Researcher: The binder, a nanobody, covers a helical face and neighbouring loops on an NAD-dependent epimerase/dehydratase family protein from Campylobacterales.

The target sequence is: MKYNNINFNKKTILITGGAGFIGSNLAFYFQKNFPESKVVVLDCFRSGETFSNGNLKSFGHFKNLLGFNGIIISGDINDKKLLKSLENNYKFDYIFHQAAISDTTAIEQDIMIKTNVNAYEDLLKIAIKHRANMIYASSAATYGDSDRFEVGFEKPNNVYGFSKVMMDNITYEYLKKDLPISIVGLKYFNVYGPKEFFKNKTASMVVQFGHQILKGLTPKLFEGSDKILRDFIYIEDIIQANIKACKPKKSGVYNVGTG

The starting nanobody is: QVQLQESGGGLVQAGGSLRLSCAASGSTVSTAFVTWYRQAPGKQREWVATMTPEGQGFYASSVEGRFTLSRDNAKNTVYLQMNSLKPEDTAVYYCNLFRGTSTYWGQGTQVTVSS

This is the structural model for those sequences.
């Protein structure tokens, strides 16, 4: 299913975090619907490294990209030489920035800010140079303790949520200028709720389930737990929002997944 | 018409202290994210610390335990108390105010830490 009228064939697309849940589904969306698109996935992949709370630093997994025919680059978005190489070797038309540390219980502030905030600005400079529209992952975690889930009423209560507020601040700073690109931040709601798809055995099932929907098969071919079906519905909405954000009416930051 | 004025910079010996001030007019610090950045010559701008509207402070690990944010709402000012200063802290320090979808910068104040 195609979510807009843009022909992505012969376009070059960067997906950071492309071995993660959202990123891999974006990659396969382009592969299925636009087989002449040049899709470049960048991910640092799972390494077993953990934060002080015991949680993994990266959830990117090679199994999420089984059957992907595009370009796969293993690397860290904090690597300045890697980013310069990407800038020089490609001409991007769209950048989907999904790479982030998403652990809301992690306390390592320096790596959180370096990864979520500093690397975003570096990628944004590449987007401007290439005239590539930027679509980046913001978060409902920015709202934190807020009673109001509206842009401008953010009350983050952890370093992750705060890092996403800082990304949004960078976006608004750049939007003061007359830019040759659009910038859209998507605050994902409810993506954190159905996390069972990212547990052990089910991560590969989620990718396979997504592939079957993109092939036009009915969800009952993948009948399993209600959790798996529910999480698949959310990922389809997230993918649709990302694709629609490629041709926005206005640059800015928007809520996604609240109904 | 939002304006930010940084002050309190200067030359200090290693191990010394300075207090930076970010005074705002045209916007209220208690409803904004107020962030200190610093930039050394030839380097990218580096995040130092942020005061949230709720008064919570977030700090870069390089300054945590040495630098402390505080706020005086009556003076509409955020402070950065910098203790145990090191030569590596030498930079121009900038204040940023982010409220809603609007962001503003001060002109910066120089901090120089001699060994």
């Amino acid at each position: 299913m195609k979510y807009n009228n843009i022909n992505f064939n012969k376009k070059t697309i960067l997906i950071t975090g492309g071995a993660g849940f959202i990123g891999s589904n974006l990659a396969f969306y382009f592969q299925k619907n636009f087989p002449e698109s040049k899709v470049v996935v960048l991910d640092c992949f799972r390494s077993g490294e953990t934060f002080s709370n015991g949680n993994l630093k990266s959830f990117g997994h090679f199994k999420n990209l089984l059957g992907f025919n595009g370009i796969i680059i293993s690397g860290d978005i904090n690597d300045k030489k890697l980013l310069k190489s990407l800038e020089n070797n490609y001409k991007f038309d769209y950048i989907f920035h999904q790479a982030a540390i998403s652990d809301t219980t992690a306390i390592e502030q320096d790596i959180m800010i370096k990864t979520n905030v500093n690397a975003y600005e570096d990628l944004l400079k590449i987007a401007i140079k290439h005239r590539a529209n930027m679509i980046y992952a913001s978060s409902a975690a920015t709202y934190g303790d807020s009673d109001r889930f509206e842009v401008g009423f953010e009350k983050p209560n952890n370093v992750y949520g705060f890092s996403k507020v800082m990304m949004d601040n960078i976006t608004y700073e750049y939007l003061k200028k007359d830019l040759p690109i659009s910038i859209v931040g998507l605050k994902y709601f409810n993506v954190y709720g159905p996390k069972e798809f990212f547990k052990n055995k089910t991560a590969s099932m989620v990718v396979q389930f997504g592939h079957q929907i993109l092939k036009g098969l009915t969800p009952k071919l993948f009948e399993g737990s209600d959790k798996i079906l529910r999480d698949f519905i959310y990922i389809e909405d997230i993918i649709q929002a990302n694709i629609k954000a490629c041709k926005p009416k206005k640059s800015g930051v928007y809520n996604v997944g609240t109904g | 018409q939002v304006q930010l004025q940084e002050s309190g910079g200067g030359l200090v010996q290693a191990g010394g202290s300075l207090r930076l001030s970010c005074a705002a007019s045209g916007s209220t610090v208690s409803t904004a994210f107020v962030t200190w950045y610093r930039q050394a010559p030839g380097k990218q701008r580096e995040w130092v610390a942020t005061m949230t509207p709720e008064g919570q402070g977030f700090y870069a690990s390089s300054v945590e335990g040495r630098f402390t944010l505080s706020r005086d709402n009556a003076k509409n000012t955020v402070y950065l108390q910098m203790n145990s200063l090191k030569p590596e802290d030498t930079a121009v320090y900038y204040c940023n105010l982010f409220r809603g979808t609007s962001t503003y910068w001060g002109q910066g104040t120089q901090v120089t830490v001699s060994s």

Modeller: Numbering runs sequentially along each chain, without an antibody scheme. All structures and binding effects here are model predictions, and experiments might show otherwise.

Researcher: What do F98D and Y104F do in the binder's CDR3?

Modeller: The predicted effect is strongly negative, with no reliable pose. F98 originally lies against target V165, D168, N169 and Y172, while Y104 only grazes K176. Replacing a ring with an acid near target D168 may be costly, though neither change is isolated.

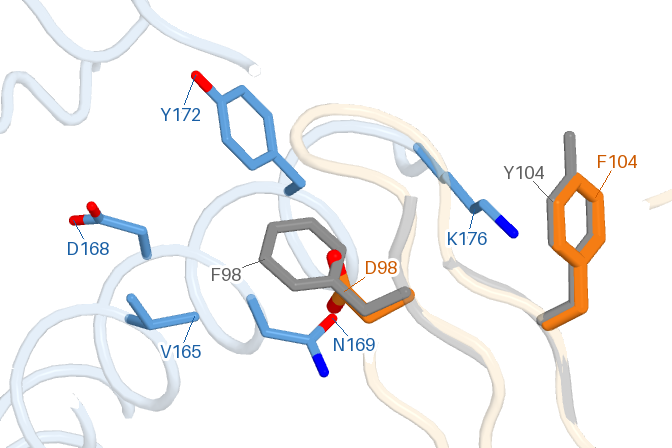
F98D and Y104F overlaid on the earlier pose near target V165, D168, N169, Y172 and K176, with old side chains gray, new ones orange and target residues blue. These views use one predicted model apiece and draw its polar contacts as dashes; the description keeps to bonds found in a majority of the models.

Researcher: And T101W with Y104D, in the same loop?

Modeller: The predicted effect is about neutral, so the starting design stays. Tryptophan rests on target Y172 as threonine does, and D104 gains a salt bridge to target K176. That extra contact brings no evident net benefit.

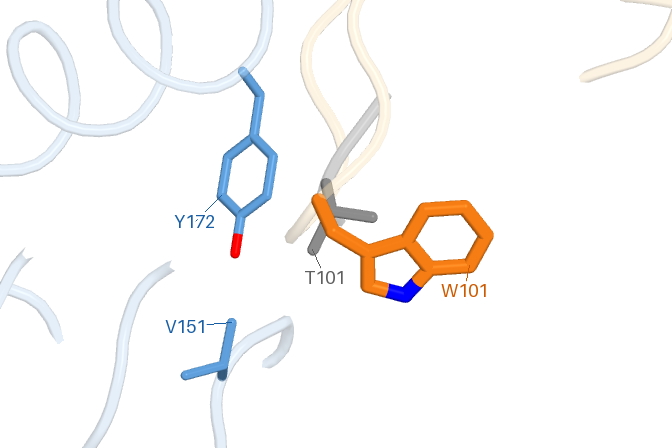
T101W beside target V151 and Y172.

Researcher: What about E54W and Y59L in CDR2?

Modeller: This candidate is far less likely to bind, by the model, and has no dependable placement. Originally, E54 leans on target K155 and Y59 makes a backbone hydrogen bond to target Q109. Tryptophan may be too bulky, or the tyrosine may support the nanobody's fold.

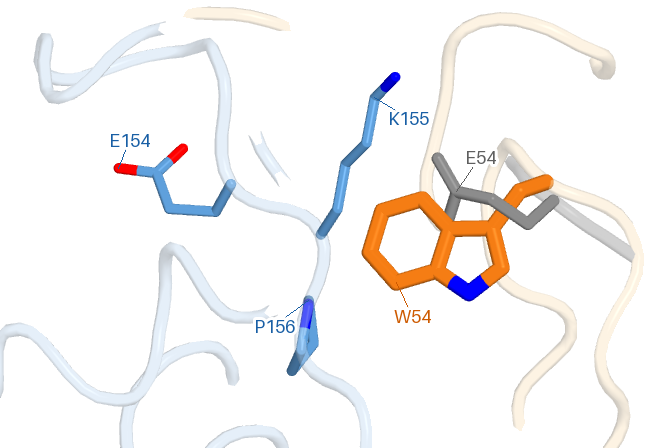
E54W overlaid on the earlier pose near target E154, K155 and P156.

Researcher: Suppose E54Q comes with N96Y in CDR3?

Modeller: The pair is predicted to boost binding greatly and becomes the running best. Q54 keeps the contact with target K155 and adds hydrogen bonds to the backbone of K155 and P156. Where N96 bonds only to target N169, tyrosine bonds to and lies against both N169 and E173. Binder T103 trades its bond to N169 for bonds to E173 and K176, while framework bonds to target K80 and the S61 backbone bond to target D110 disappear.

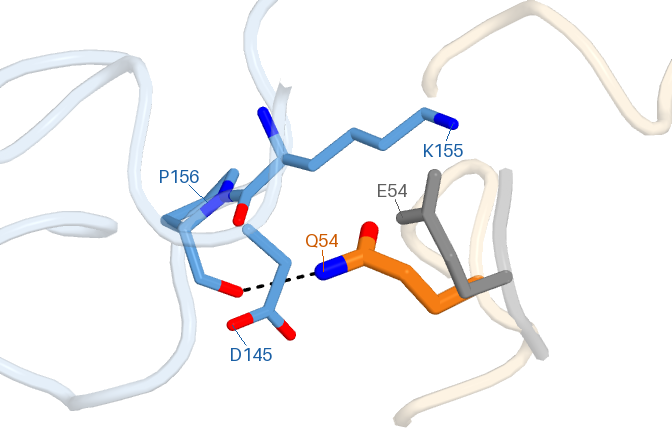
E54Q beside target D145, K155 and P156.

Researcher: How does F58H fare in CDR2?

Modeller: It underperforms badly in silico, yielding no trustworthy pose. Phenylalanine covers target V159 and F162, and the smaller, more polar histidine probably suits that greasy patch poorly.

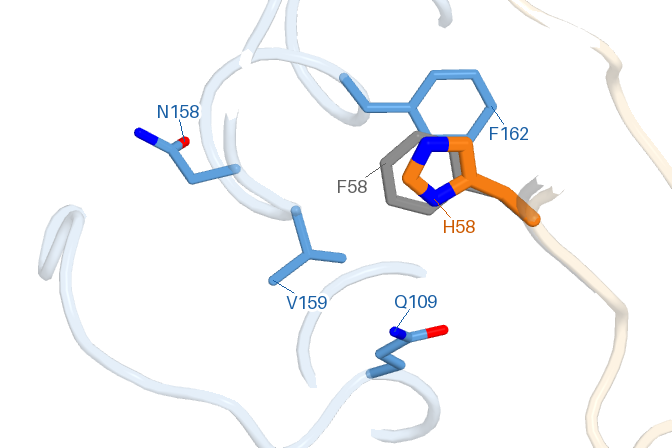
F58H overlaid on the earlier pose near target Q109, N158, V159 and F162.

Researcher: And nearby Q56K?

Modeller: The predicted effect is positive, and this change joins the running best. Glutamine merely brushes target P156 and N157. Lysine lies along N157 and hydrogen-bonds to its backbone, so its longer reach plausibly adds an anchor on this loop.

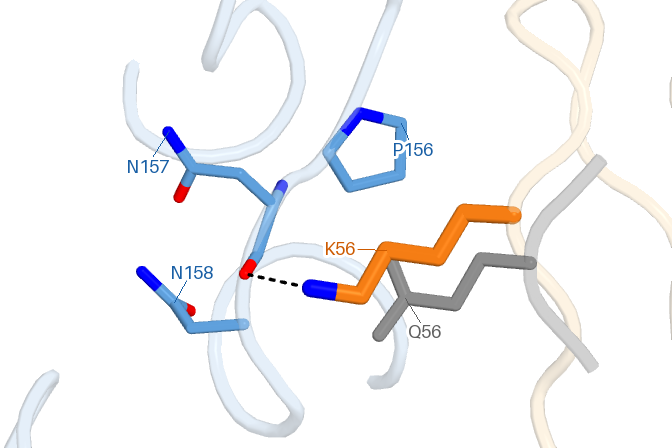
Q56K beside target P156, N157 and N158.

Researcher: What happens with F58P and Y96V?

Modeller: They are predicted to diminish binding sharply, and no convincing pose emerges. They remove the ring against target N158, V159 and F162 and the ring bonded to target N169 and E173. Either loss could be responsible.

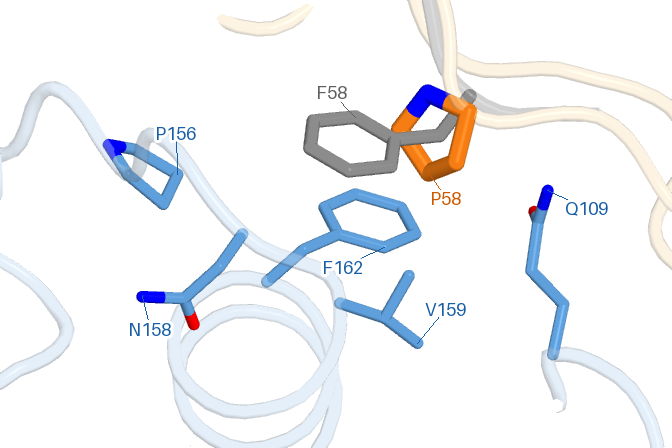
F58P overlaid on the earlier pose near target Q109, P156, N158, V159 and F162.

Researcher: What about Y96R alone?

Modeller: By the model, it is much less likely to bind. Arginine keeps a hydrogen bond to target N169 and forms a salt bridge with E173, but loses tyrosine's close fit against both. Binder T103 also stops resting on target Y172. Apparently, pairing charges cannot replace the ring's broad contact.

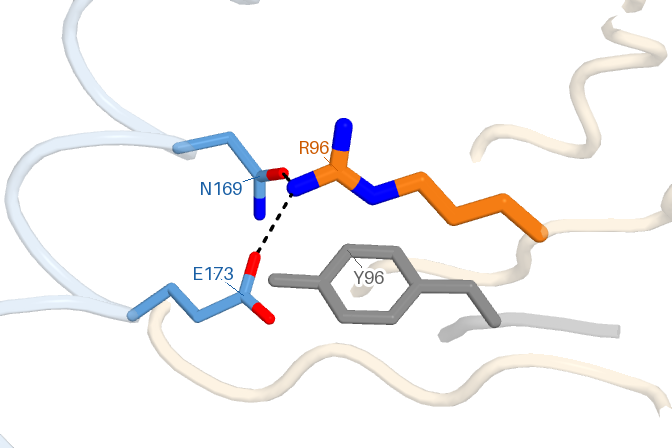
Y96R beside target N169 and E173.

Researcher: And Q54E, restoring the original residue?

Modeller: It underperforms in silico. Glutamate still touches target K155, but the bonds to the backbone of K155 and P156 vanish. Glutamine's amide can donate hydrogen bonds to backbone carbonyls and a carboxylate cannot, which likely explains the difference. This reversal shows Q54 contributing in its own right.

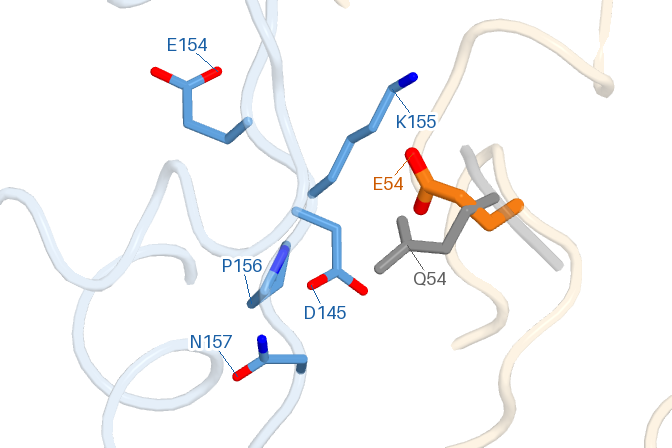
Q54E beside target D145, E154, K155, P156 and N157.

Researcher: How about F33V in CDR1 with P53K in CDR2?

Modeller: The predicted effect is heavily negative, leaving the pose uncertain. F33 spans target E154, P156 and V165, whereas P53 scarcely reaches E154. Valine may leave a gap, and losing proline may loosen CDR2, but the two cannot be separated.

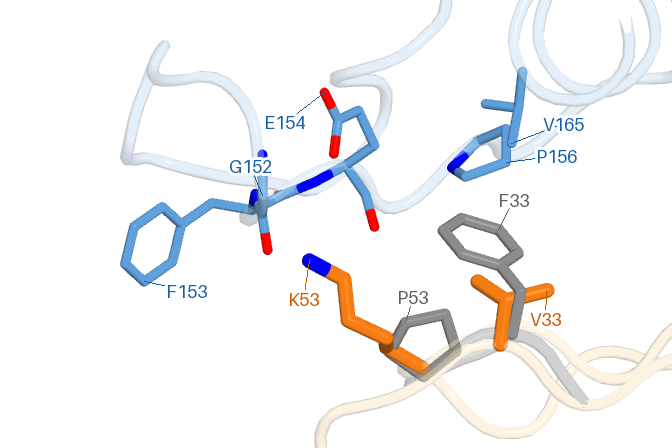
F33V and P53K overlaid on the earlier pose near target G152, F153, E154, P156 and V165.

Researcher: What does F58I do?

Modeller: It is predicted to diminish binding greatly. Isoleucine retains target F162 but loses N158 and V159, and binder K56 loses its bond to the N157 backbone. Being hydrophobic seems insufficient here without phenylalanine's size and flat shape.

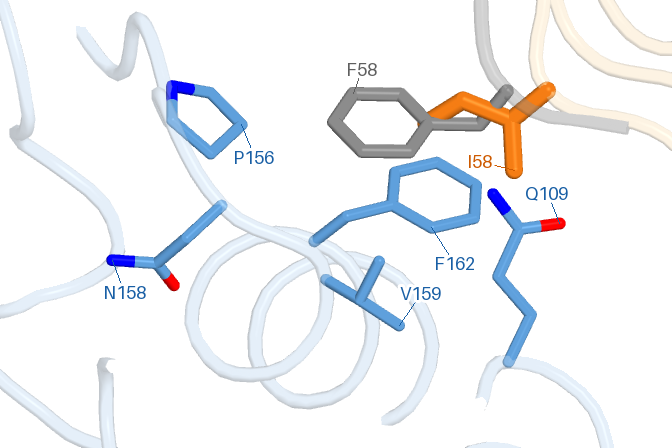
F58I beside target Q109, P156, N158, V159 and F162.

Researcher: And F58G with F98M?

Modeller: This candidate underperforms severely in silico and has no credible pose. Glycine removes the side chain covering target N158, V159 and F162, while flexible methionine replaces the ring on target V165, N169 and Y172. The other position 58 results suggest glycine could suffice to explain this, so methionine's effect remains unknown.

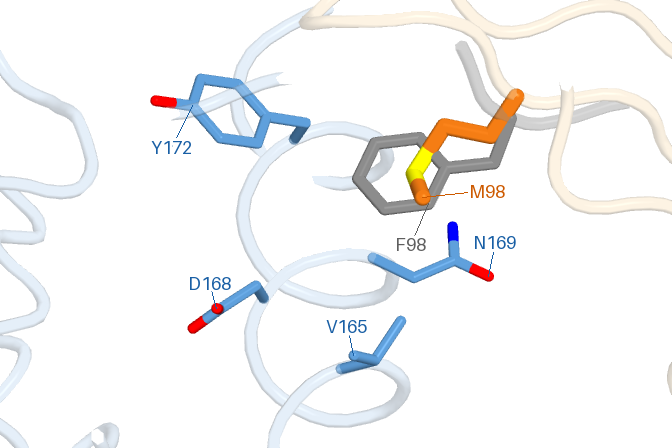
F98M overlaid on the earlier pose near target V165, D168, N169 and Y172.

Researcher: What about T101R and T103S in CDR3?

Modeller: This candidate is more likely to bind, by the model, and becomes the running best. R101 keeps the contact with target Y172, though it sits near the like charge of K250. S103 retains hydrogen bonds to target E173 and K176 but sheds threonine's packing and backbone bond. Binder R99 now rests on target G152, while F98 loses target Y172 and W105 loses target E173. These mixed contacts don't clearly explain the gain or single out either change.

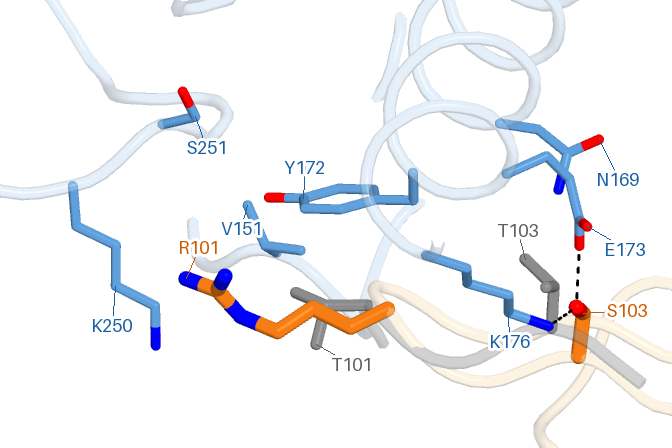
T101R and T103S beside target V151, N169, Y172, E173, K176, K250 and S251.

Researcher: How do F58Y and Y96N compare?

Modeller: Their predicted effect is negative. Y58 holds target V159 and F162 but loses N158, and N96 keeps only the bond to target N169. Binder K56, R99 and S103 also lose contacts, and gains such as a salt bridge from binder R45 to target E173 evidently don't compensate. Either change may be responsible.

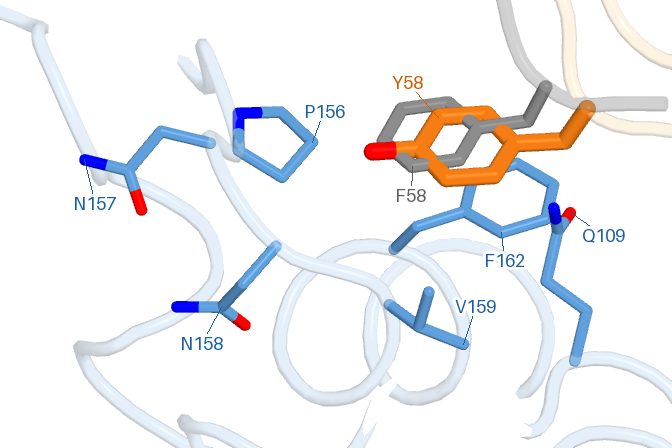
F58Y beside target Q109, P156, N157, N158, V159 and F162.

Researcher: And T31D in CDR1 with G100I in CDR3?

Modeller: They are predicted to diminish binding. Position 31 makes no steady contact either way. G100 barely meets the target, whereas isoleucine presses on its E154, V165, D168 and Y172. Binder R101 gains target V151, while R99 loses its packing on target G152. The added contacts don't explain the decline, though the loop may need glycine's flexibility.

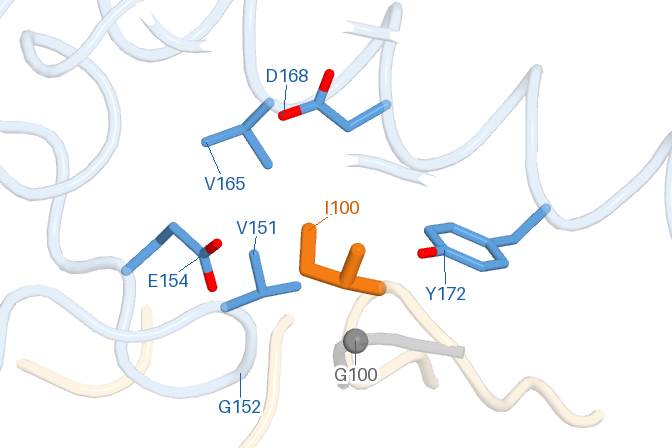
G100I beside target V151, G152, E154, V165, D168 and Y172.

Researcher: Which design is best overall?

Modeller: The one carrying E54Q, Q56K, N96Y, T101R and T103S. It far outperforms the start in silico, with a confidently predicted interface.

Its sequence is: QVQLQESGGGLVQAGGSLRLSCAASGSTVSTAFVTWYRQAPGKQREWVATMTPQGKGFYASSVEGRFTLSRDNAKNTVYLQMNSLKPEDTAVYYCYLFRGRSSYWGQGTQVTVSS

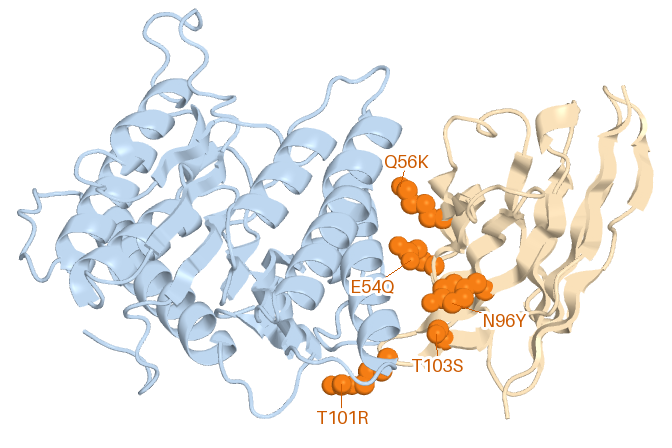
The final complex, with the target pale blue, the binder pale orange and side chains that differ from the start as orange spheres.

Researcher: So what does this target want from a binder?

Modeller: The predictions favor an aromatic core with hydrogen bonds around it. Binder F58 covers target N158, V159 and F162, alongside W47 and T50 on F162. Binder Y96 supplies both a ring and a hydroxyl against target N169 and E173. F33 and F98 meet target V165 and look worth keeping, although both are changed only in pairs.

At the edges, the predictions favor hydrogen-bond donors, Q54 and K56, for the target's backbone from K155 to N157. They also favor R101 on target Y172 together with S103 bonding to E173 and K176. They argue against replacing the ring at 58, trading tyrosine at 96 for arginine, placing glutamate at 54, or assuming that an extra salt bridge or more contact improves a design.